# A nanobody against a DUF4219 domain-containing protein

The target is a DUF4219 domain-containing protein from Pentapetalae.

Target sequence: MATGNTQTTIPKLFKDNYDHWCIQMRALLGAQDAMDMVEDGYEESTSKQTEATMTDTRRKIIQSDRKKDCKAKSILYQGPDEATFEIIAPLKTSKEVWETLHKTYRGVDKVEGIRL

Starting nanobody, numbered sequentially rather than by an antibody scheme: EVQLVESGGGLVQTGDSLRLSCAASGSAVSTNSLAWFRQAPGKQRELVARVGPSGIASYADFAKVRFTISRDTAKQTVYLQMSSLRPEDTAVYYCAVLVPVDVYWGQGTQVTVSS

The two are predicted to dock like this:
């Protein structure tokens, strides 16, 4: 039976280990080829109009990115406690999760001025 | 409005290196991923590599070892360094900007690798 041996151990996120946790998570997400989704994000379509007008080539790229993003989110979800999970659970993308965790645990979040 | 102008294509021999350049302009360029695609005769256009605004690159499996994508944000230019070229790399190479619903394409530059 596969237990912790078939899956990388995900460090737990606490109030006092955020910087250490981030270092470990960047390494893990990088090893999973998912750090680009977390850092740069991707264009997620959420409307039927957007989906209907999307070209086949763009659709294939989005589908691939969505899978990578889901992998990144599943990894990120495993660190926080239940209270923090309630904050990040409604967020759509792993980039939003990552930025929200930074804001939550540092309180000095400058990435808001860069994002839309 | 996005404009993409590729250069650097040509006829080369197996084993040669070639550097493609793409000058990109438009408000969407600095905030979106830039990419190279290719289309060989009779095949669908396929992603070769892309690089996001942070500079993190990703590659198709066939390109991981032999090709390198990079971008110069100040010049709004994206490059594809190709090495150890093979006849199966023969294709039209397209520069691209990946926006929410579409891909903006350049006119393409022909790369032909003779045996």
């Amino acid at each position: 039976m596969a237990t912790g041996n078939t899956q990388t151990t995900i460090p737990k996120l606490f109030k006092d280990n955020y910087d250490h946790w981030c270092i470990q998570m960047r390494a893990l997400l990088g090893a999973q080829d998912a750090m680009d989704m977390v850092e740069d994000g991707y264009e997620e379509s959420t409307s039927k109009q957007t989906e209907a007008t999307m070209t086949d080539t763009r659709r294939k790229i989005i589908q691939s990115d969505r899978k990578k993003d889901c992998k990144a989110k599943s990894i990120l979800y495993q660190g926080p406690d239940e209270a923090t999970f309630e904050i990040i659970a409604p967020l759509k993308t792993s980039k939003e999760v990552w930025e929200t965790l930074h804001k939550t645990y540092r309180g000095v979040d400058k990435v808001e001025g860069i994002r839309l | 409005e996005v404009q993409l102008v590729e250069s650097g294509g040509g006829l080369v021999q197996t084993g040669d290196s070639l550097r493609l350049s793409c000058a990109a302009s438009g408000s969407a360029v600095s905030t979106n991923s830039l990419a190279w695609f290719r289309q060989a005769p009779g095949k669908q256009r396929e992603l070769v590599a892309r690089v996001g605004p942070s500079g993190i690159a990703s590659y198709a499996d066939f390109a991981k070892v032999r090709f390198t994508i990079s971008r110069d944000t100040a010049k709004q230019t994206v490059y594809l360094q190709m090495s150890s070229l093979r006849p199966e790399d023969t294709a039209v190479y397209y520069c691209a900007v990946l926006v929410p619903v579409d891909v903006y394409w350049g006119q393409g530059t022909q790369v032909t690798v003779s045996s």

All structures here are predicted, and every effect on binding is a computational judgment of the modelled interface, not a measurement.

## 1. Phenylalanine in place of Gly52

With phenylalanine in place of Gly52 in CDR2, the mutant is predicted to bind far less strongly than the baseline, our starting nanobody. The glycine only grazes the target's Asp40, and the mutant cannot be placed reliably. A rigid ring probably has no room here.

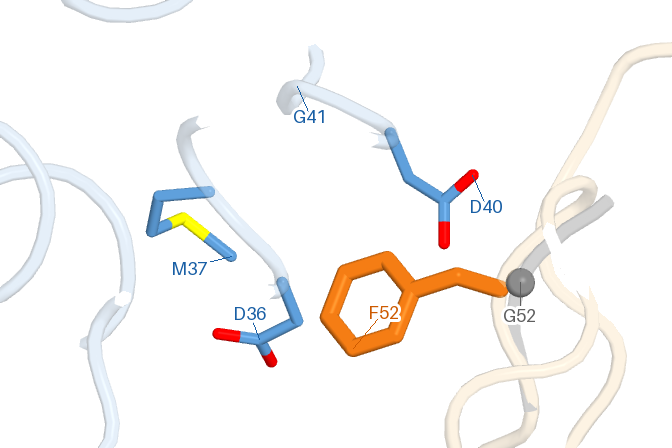
Phenylalanine (orange) in place of Gly52 (gray), laid onto the baseline pose, with target residues Asp36, Met37, Asp40 and Gly41 in blue. Dashes in these pictures mark polar contacts in a single prediction; only those that persist from model to model count as bonds in the text.

## 2. Aspartate in place of Val99

Aspartate in place of Val99 in CDR3 makes predicted binding weaker. The valine makes a backbone hydrogen bond with the target's Arg58, whereas the mutant has no dependable pose. An arginine nearby does not guarantee a salt bridge, and the new charge may unsettle the loop.

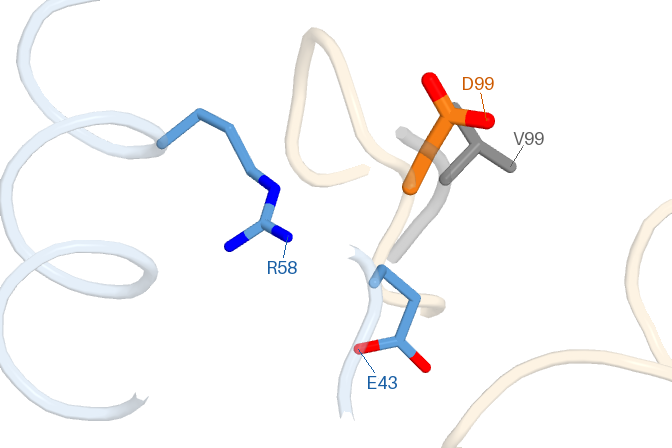
Aspartate in place of Val99, with target Glu43 and Arg58.

## 3. Tyrosine in place of Pro53

With tyrosine in place of Pro53 in CDR2, computed affinity decreases. The proline rests against the target's Asp40, but the mutant's position is uncertain. Tyrosine adds bulk and removes a backbone restraint, either of which could matter.

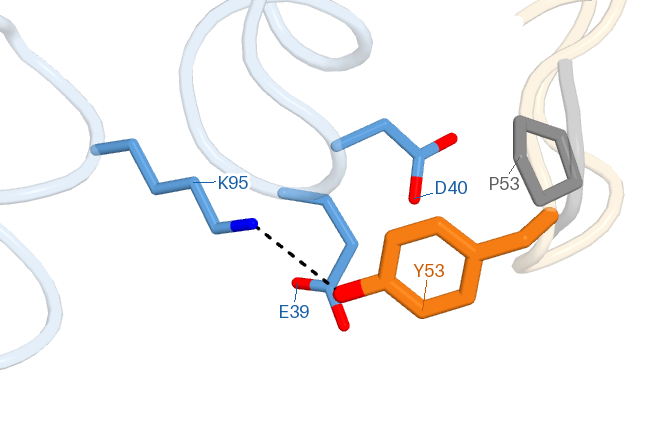
Tyrosine in place of Pro53, with target Glu39, Asp40 and Lys95.

## 4. Proline in place of Asp102

Proline in place of Asp102 in CDR3 sharply lowers expected affinity, and no convincing complex emerges. The aspartate only brushes the target's Thr55 and Arg58, so its contacts hardly explain the loss. Proline may force an unsuitable bend on the loop.

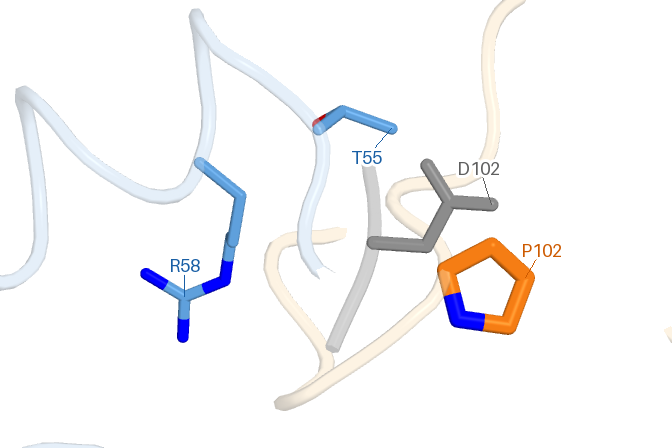
Proline in place of Asp102, laid onto the baseline pose, with target Thr55 and Arg58.

## 5. Histidine in place of Ser58

For histidine in place of Ser58 in CDR2, the prediction is weakened binding. The serine just reaches the target's Asp36, and the mutant has no reliable pose to inspect. Crowding by the ring is possible, but the contacts do not settle it.

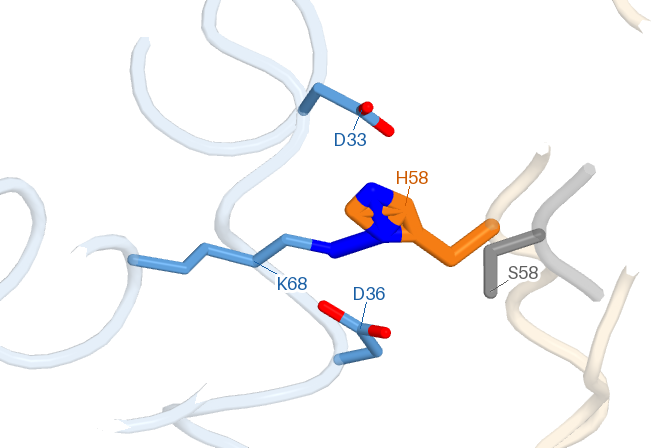
Histidine in place of Ser58, with target Asp33, Asp36 and Lys68.

## 6. Arginine in place of Gly52

With arginine in place of Gly52, the mutant seems in the model to bind about as strongly as the baseline, which we keep. Where glycine scarcely meets the target, arginine lies against Asp36 and Asp40, forms a salt bridge with Asp36 and hydrogen-bonds to the backbone of Gly41. In CDR3, Asp102 gains contact with the target's Thr55, and Val103 with Thr57.

In exchange, the nanobody's Pro53 loses its packing on Asp40, Ser54 its backbone hydrogen bond to Asp40, and framework Phe37 its contact with the target's Ile61. Unlike phenylalanine, a flexible cation suits this acidic patch, apparently just enough to pay for its bulk.

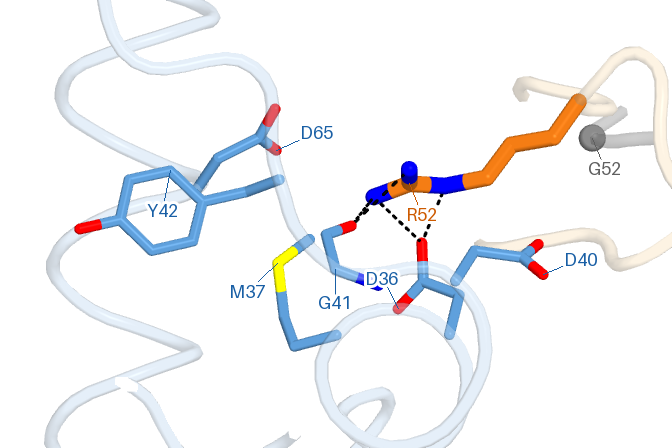
Arginine in place of Gly52, with target residues including Asp36, Asp40 and Gly41.

## 7. Isoleucine in place of Val103

Isoleucine in place of Val103 in CDR3 makes predicted binding stronger, and this mutant becomes the baseline. Valine packs against the target's Arg58, while isoleucine also reaches Thr57 on the same helix. The extra carbon probably fills out a nonpolar contact with the threonine and the arginine's aliphatic stem. Over in CDR2, Arg50 gains a salt bridge with the target's Glu43, which may contribute.

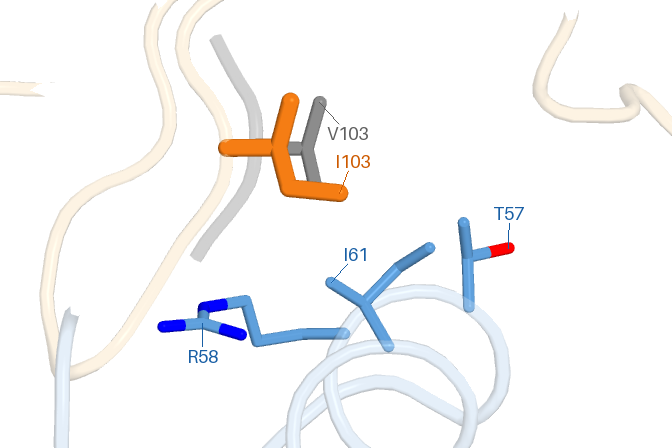
Isoleucine in place of Val103, with target Thr57, Arg58 and Ile61.

## 8. Isoleucine in place of Pro53

With isoleucine in place of Pro53, modelled affinity falls below the baseline. Proline sits against the target's Asp40, but isoleucine hardly reaches it. Taken with the tyrosine mutant, this suggests that proline's compact ring and fixed backbone matter more than hydrophobicity.

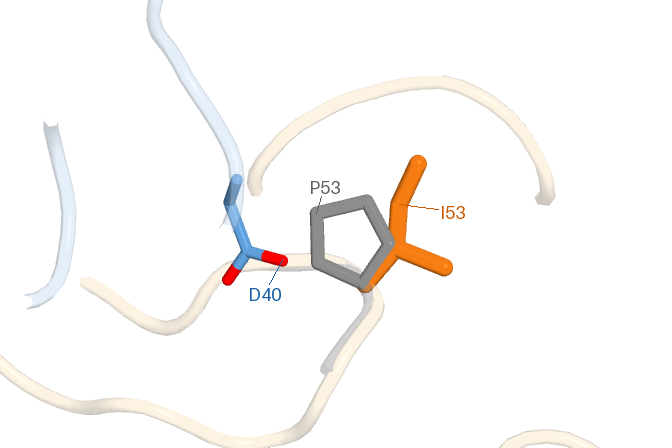
Isoleucine in place of Pro53, with target Asp40.

## 9. Lysine in place of Ile56

Lysine in place of Ile56 in CDR2 greatly lowers predicted affinity. In the baseline, the isoleucine lies across the target's Met35, Asp36 and Glu39; the mutant finds no trustworthy pose. Those acids might seem to invite lysine, but branched, nonpolar packing against the helix appears to be worth more.

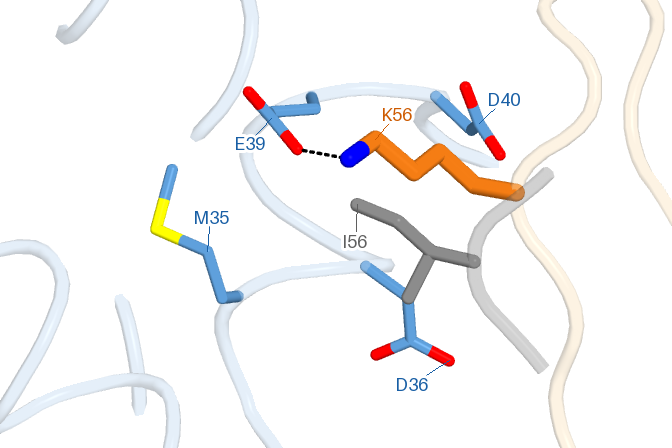
Lysine in place of Ile56, with target Met35, Asp36, Glu39 and Asp40.

## 10. Serine in place of Ile103

For serine in place of Ile103, the computed outcome is much weaker binding. Isoleucine covers the target's Thr57 and Arg58, and without it the nanobody cannot be placed with confidence. Serine is presumably too short and polar to do the same job.

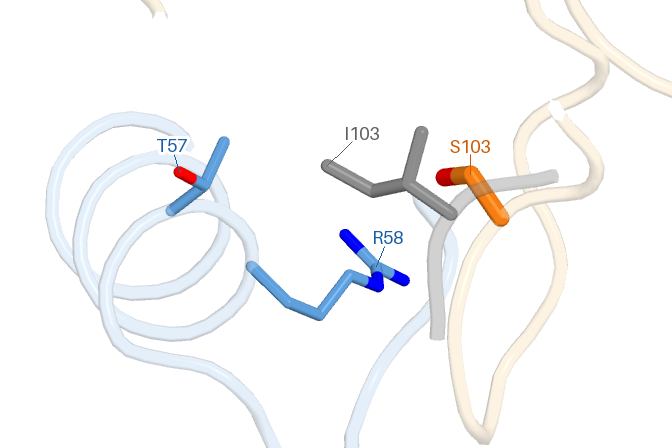
Serine in place of Ile103, with target Thr57 and Arg58.

## 11. Arginine in place of Leu98

With arginine in place of Leu98 in CDR3, the mutant is expected to bind far less strongly than the baseline. Leucine, which starts out against the target's Ile61, now packs against Glu43. Arginine could in principle pair with that acid, but no reliable pose emerges. A long, charged side chain may be hard to accommodate here.

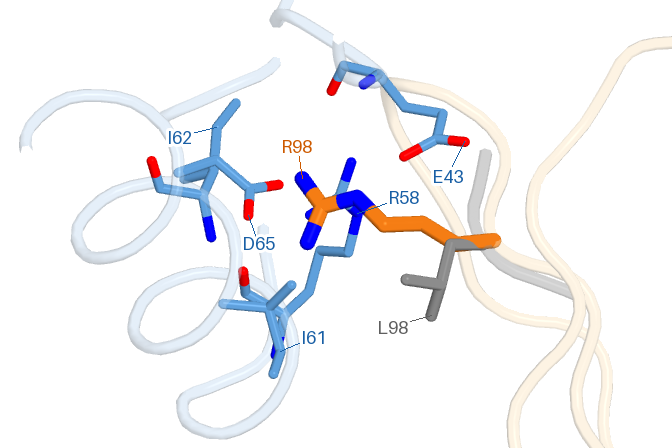
Arginine in place of Leu98, laid onto the baseline pose, with target residues including Glu43, Arg58 and Ile61.

## 12. Aspartate in place of Val101

Aspartate in place of Val101 in CDR3 makes predicted binding much stronger, and it joins Ile103 in the baseline. Valine simply packs against the target's Thr50. Aspartate keeps that contact, adds packing against Thr46 in the adjoining loop, and hydrogen-bonds to both threonine side chains and the Thr46 backbone. A short carboxylate is a good acceptor for such clustered donors, which probably explains the gain.

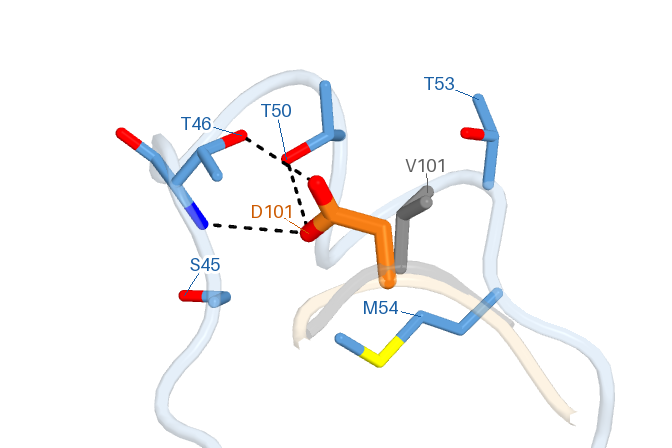
Aspartate in place of Val101, with target residues including Ser45, Thr46 and Thr50.

## 13. Glycine in place of Ile56

With glycine in place of Ile56, computed affinity decreases. The packing against the target's Met35, Asp36 and Glu39 disappears, and a backbone hydrogen bond to Asp40 apparently cannot make up for it. As with lysine, the likely cost is the missing nonpolar surface of isoleucine.

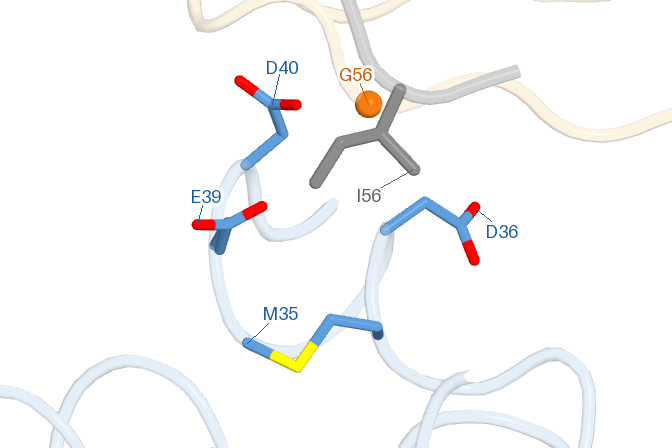
Glycine in place of Ile56, with target Met35, Asp36, Glu39 and Asp40.

## 14. Isoleucine in place of Leu98

Isoleucine in place of Leu98 keeps expected affinity near the baseline, so leucine stays. In this baseline, leucine only skims the target's Glu43 and Ile61, while isoleucine packs against both and against Arg58. The added contact brings no clear benefit, though the position seems to tolerate a similarly sized aliphatic residue much better than arginine.

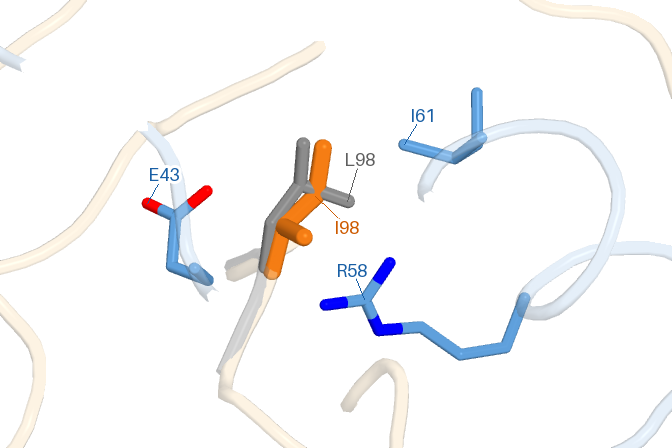
Isoleucine in place of Leu98, with target Glu43, Arg58 and Ile61.

## 15. Alanine in place of Gly55

For alanine in place of Gly55 in CDR2, the prediction is essentially unchanged binding, and we keep glycine. Both residues make only marginal contact with the target's Asp40, so the methyl group seems neither to help nor to obstruct.

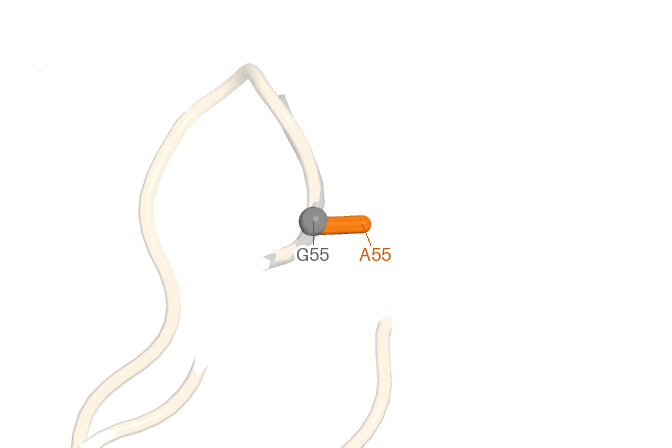
Alanine in place of Gly55, with no target residue near enough to draw.

## 16. Serine in place of Ile103

With serine in place of Ile103, now alongside Asp101, the mutant is predicted to bind less strongly than the baseline. Serine loses the target's Thr57 and only brushes Arg58, and the nanobody's Asp101 loses its hydrogen bond to the target's Thr50. Packing at 103 may therefore help position the rest of CDR3. The penalty is milder than before, perhaps because Asp101 still holds Thr46.

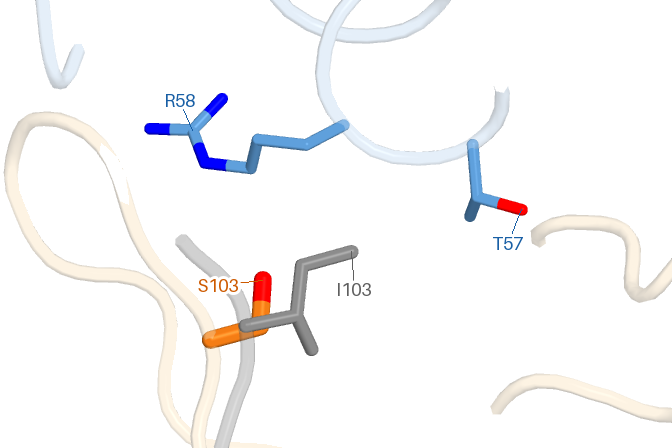
Serine in place of Ile103, with target Thr57 and Arg58.

## 17. Histidine in place of Asp101

Histidine in place of Asp101 makes modelled binding weaker. Like the original valine, histidine merely packs against the target's Thr50, giving up the contact with Thr46 and the hydrogen bonds to both threonines. Polarity alone seems insufficient without the carboxylate's charge and geometry.

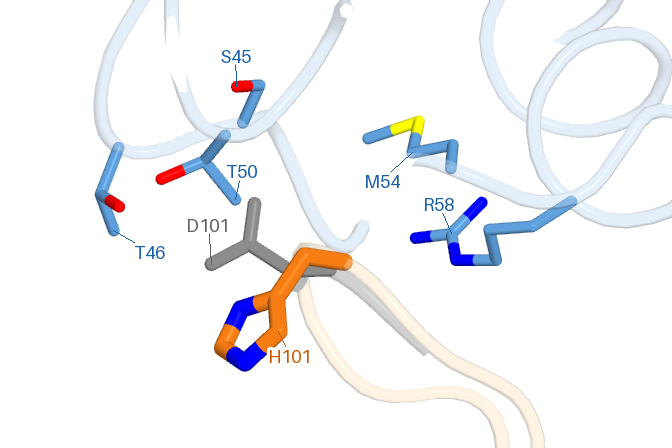
Histidine in place of Asp101, with target residues including Thr46 and Thr50.

## 18. Methionine in place of Gly52

With methionine in place of Gly52, predicted affinity drops steeply. Methionine packs against the target's Asp40, which glycine only grazes, but Pro53 loses its packing and Ser54 its backbone hydrogen bond to that residue. The nanobody's framework Leu47 also leaves the target's Ile61. Methionine seems to displace CDR2 much as arginine does, without a compensating salt bridge.

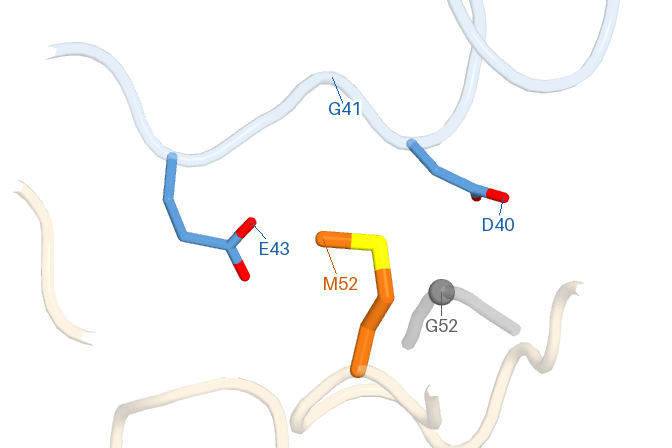
Methionine in place of Gly52, with target Asp40, Gly41 and Glu43.

## What the target wants

The best design carries isoleucine in place of Val103 and aspartate in place of Val101. Its interface is modelled with confidence, and it is predicted to bind far better than the starting nanobody.

Final sequence: EVQLVESGGGLVQTGDSLRLSCAASGSAVSTNSLAWFRQAPGKQRELVARVGPSGIASYADFAKVRFTISRDTAKQTVYLQMSSLRPEDTAVYYCAVLVPDDIYWGQGTQVTVSS

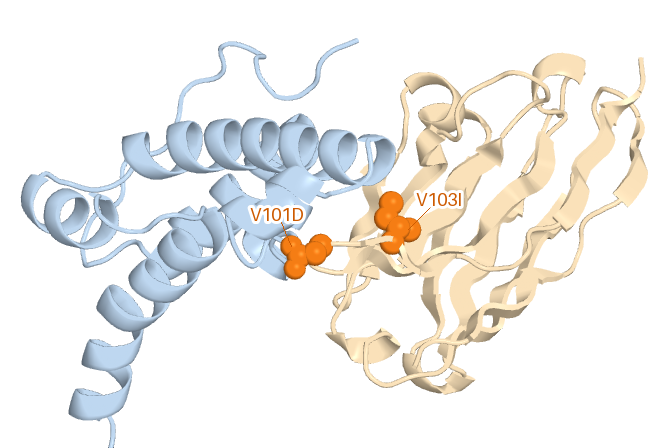
The final complex, with the target pale blue, the nanobody pale orange, and the Asp101 and Ile103 side chains as orange spheres.

In CDR3, the predictions favor a short carboxylate at 101, bonded to the target's Thr46 and Thr50, and a branched nonpolar residue at 103 large enough to cover Thr57 and Arg58. Val99, Pro100 and Asp102 make backbone hydrogen bonds with Arg58, and either leucine or isoleucine serves at 98.

In CDR2, they favor Pro53 and Ser54 against the target's Asp40, and isoleucine at 56 across Met35, Asp36 and Glu39. Glycine at 52 appears to leave room for this arrangement, with arginine only breaking even.

Other modelled contacts are never tested by replacement. The nanobody's Arg50 forms salt bridges with the target's Glu43 and Asp65, its Lys64 pairs with Asp33, and Ser33 in CDR1 hydrogen-bonds to Glu43. Framework Phe37, Leu47 and Trp105 together cover the target's Thr57 and Ile61.

The predictions disfavor uncharged bulk at 52, loss of Pro53, histidine at 58 or 101, proline at 102, and shrinking Ile56 or Ile103. They also argue against swapping nonpolar residues at 56, 98 or 99 for charged ones merely because an opposite charge lies nearby on the target.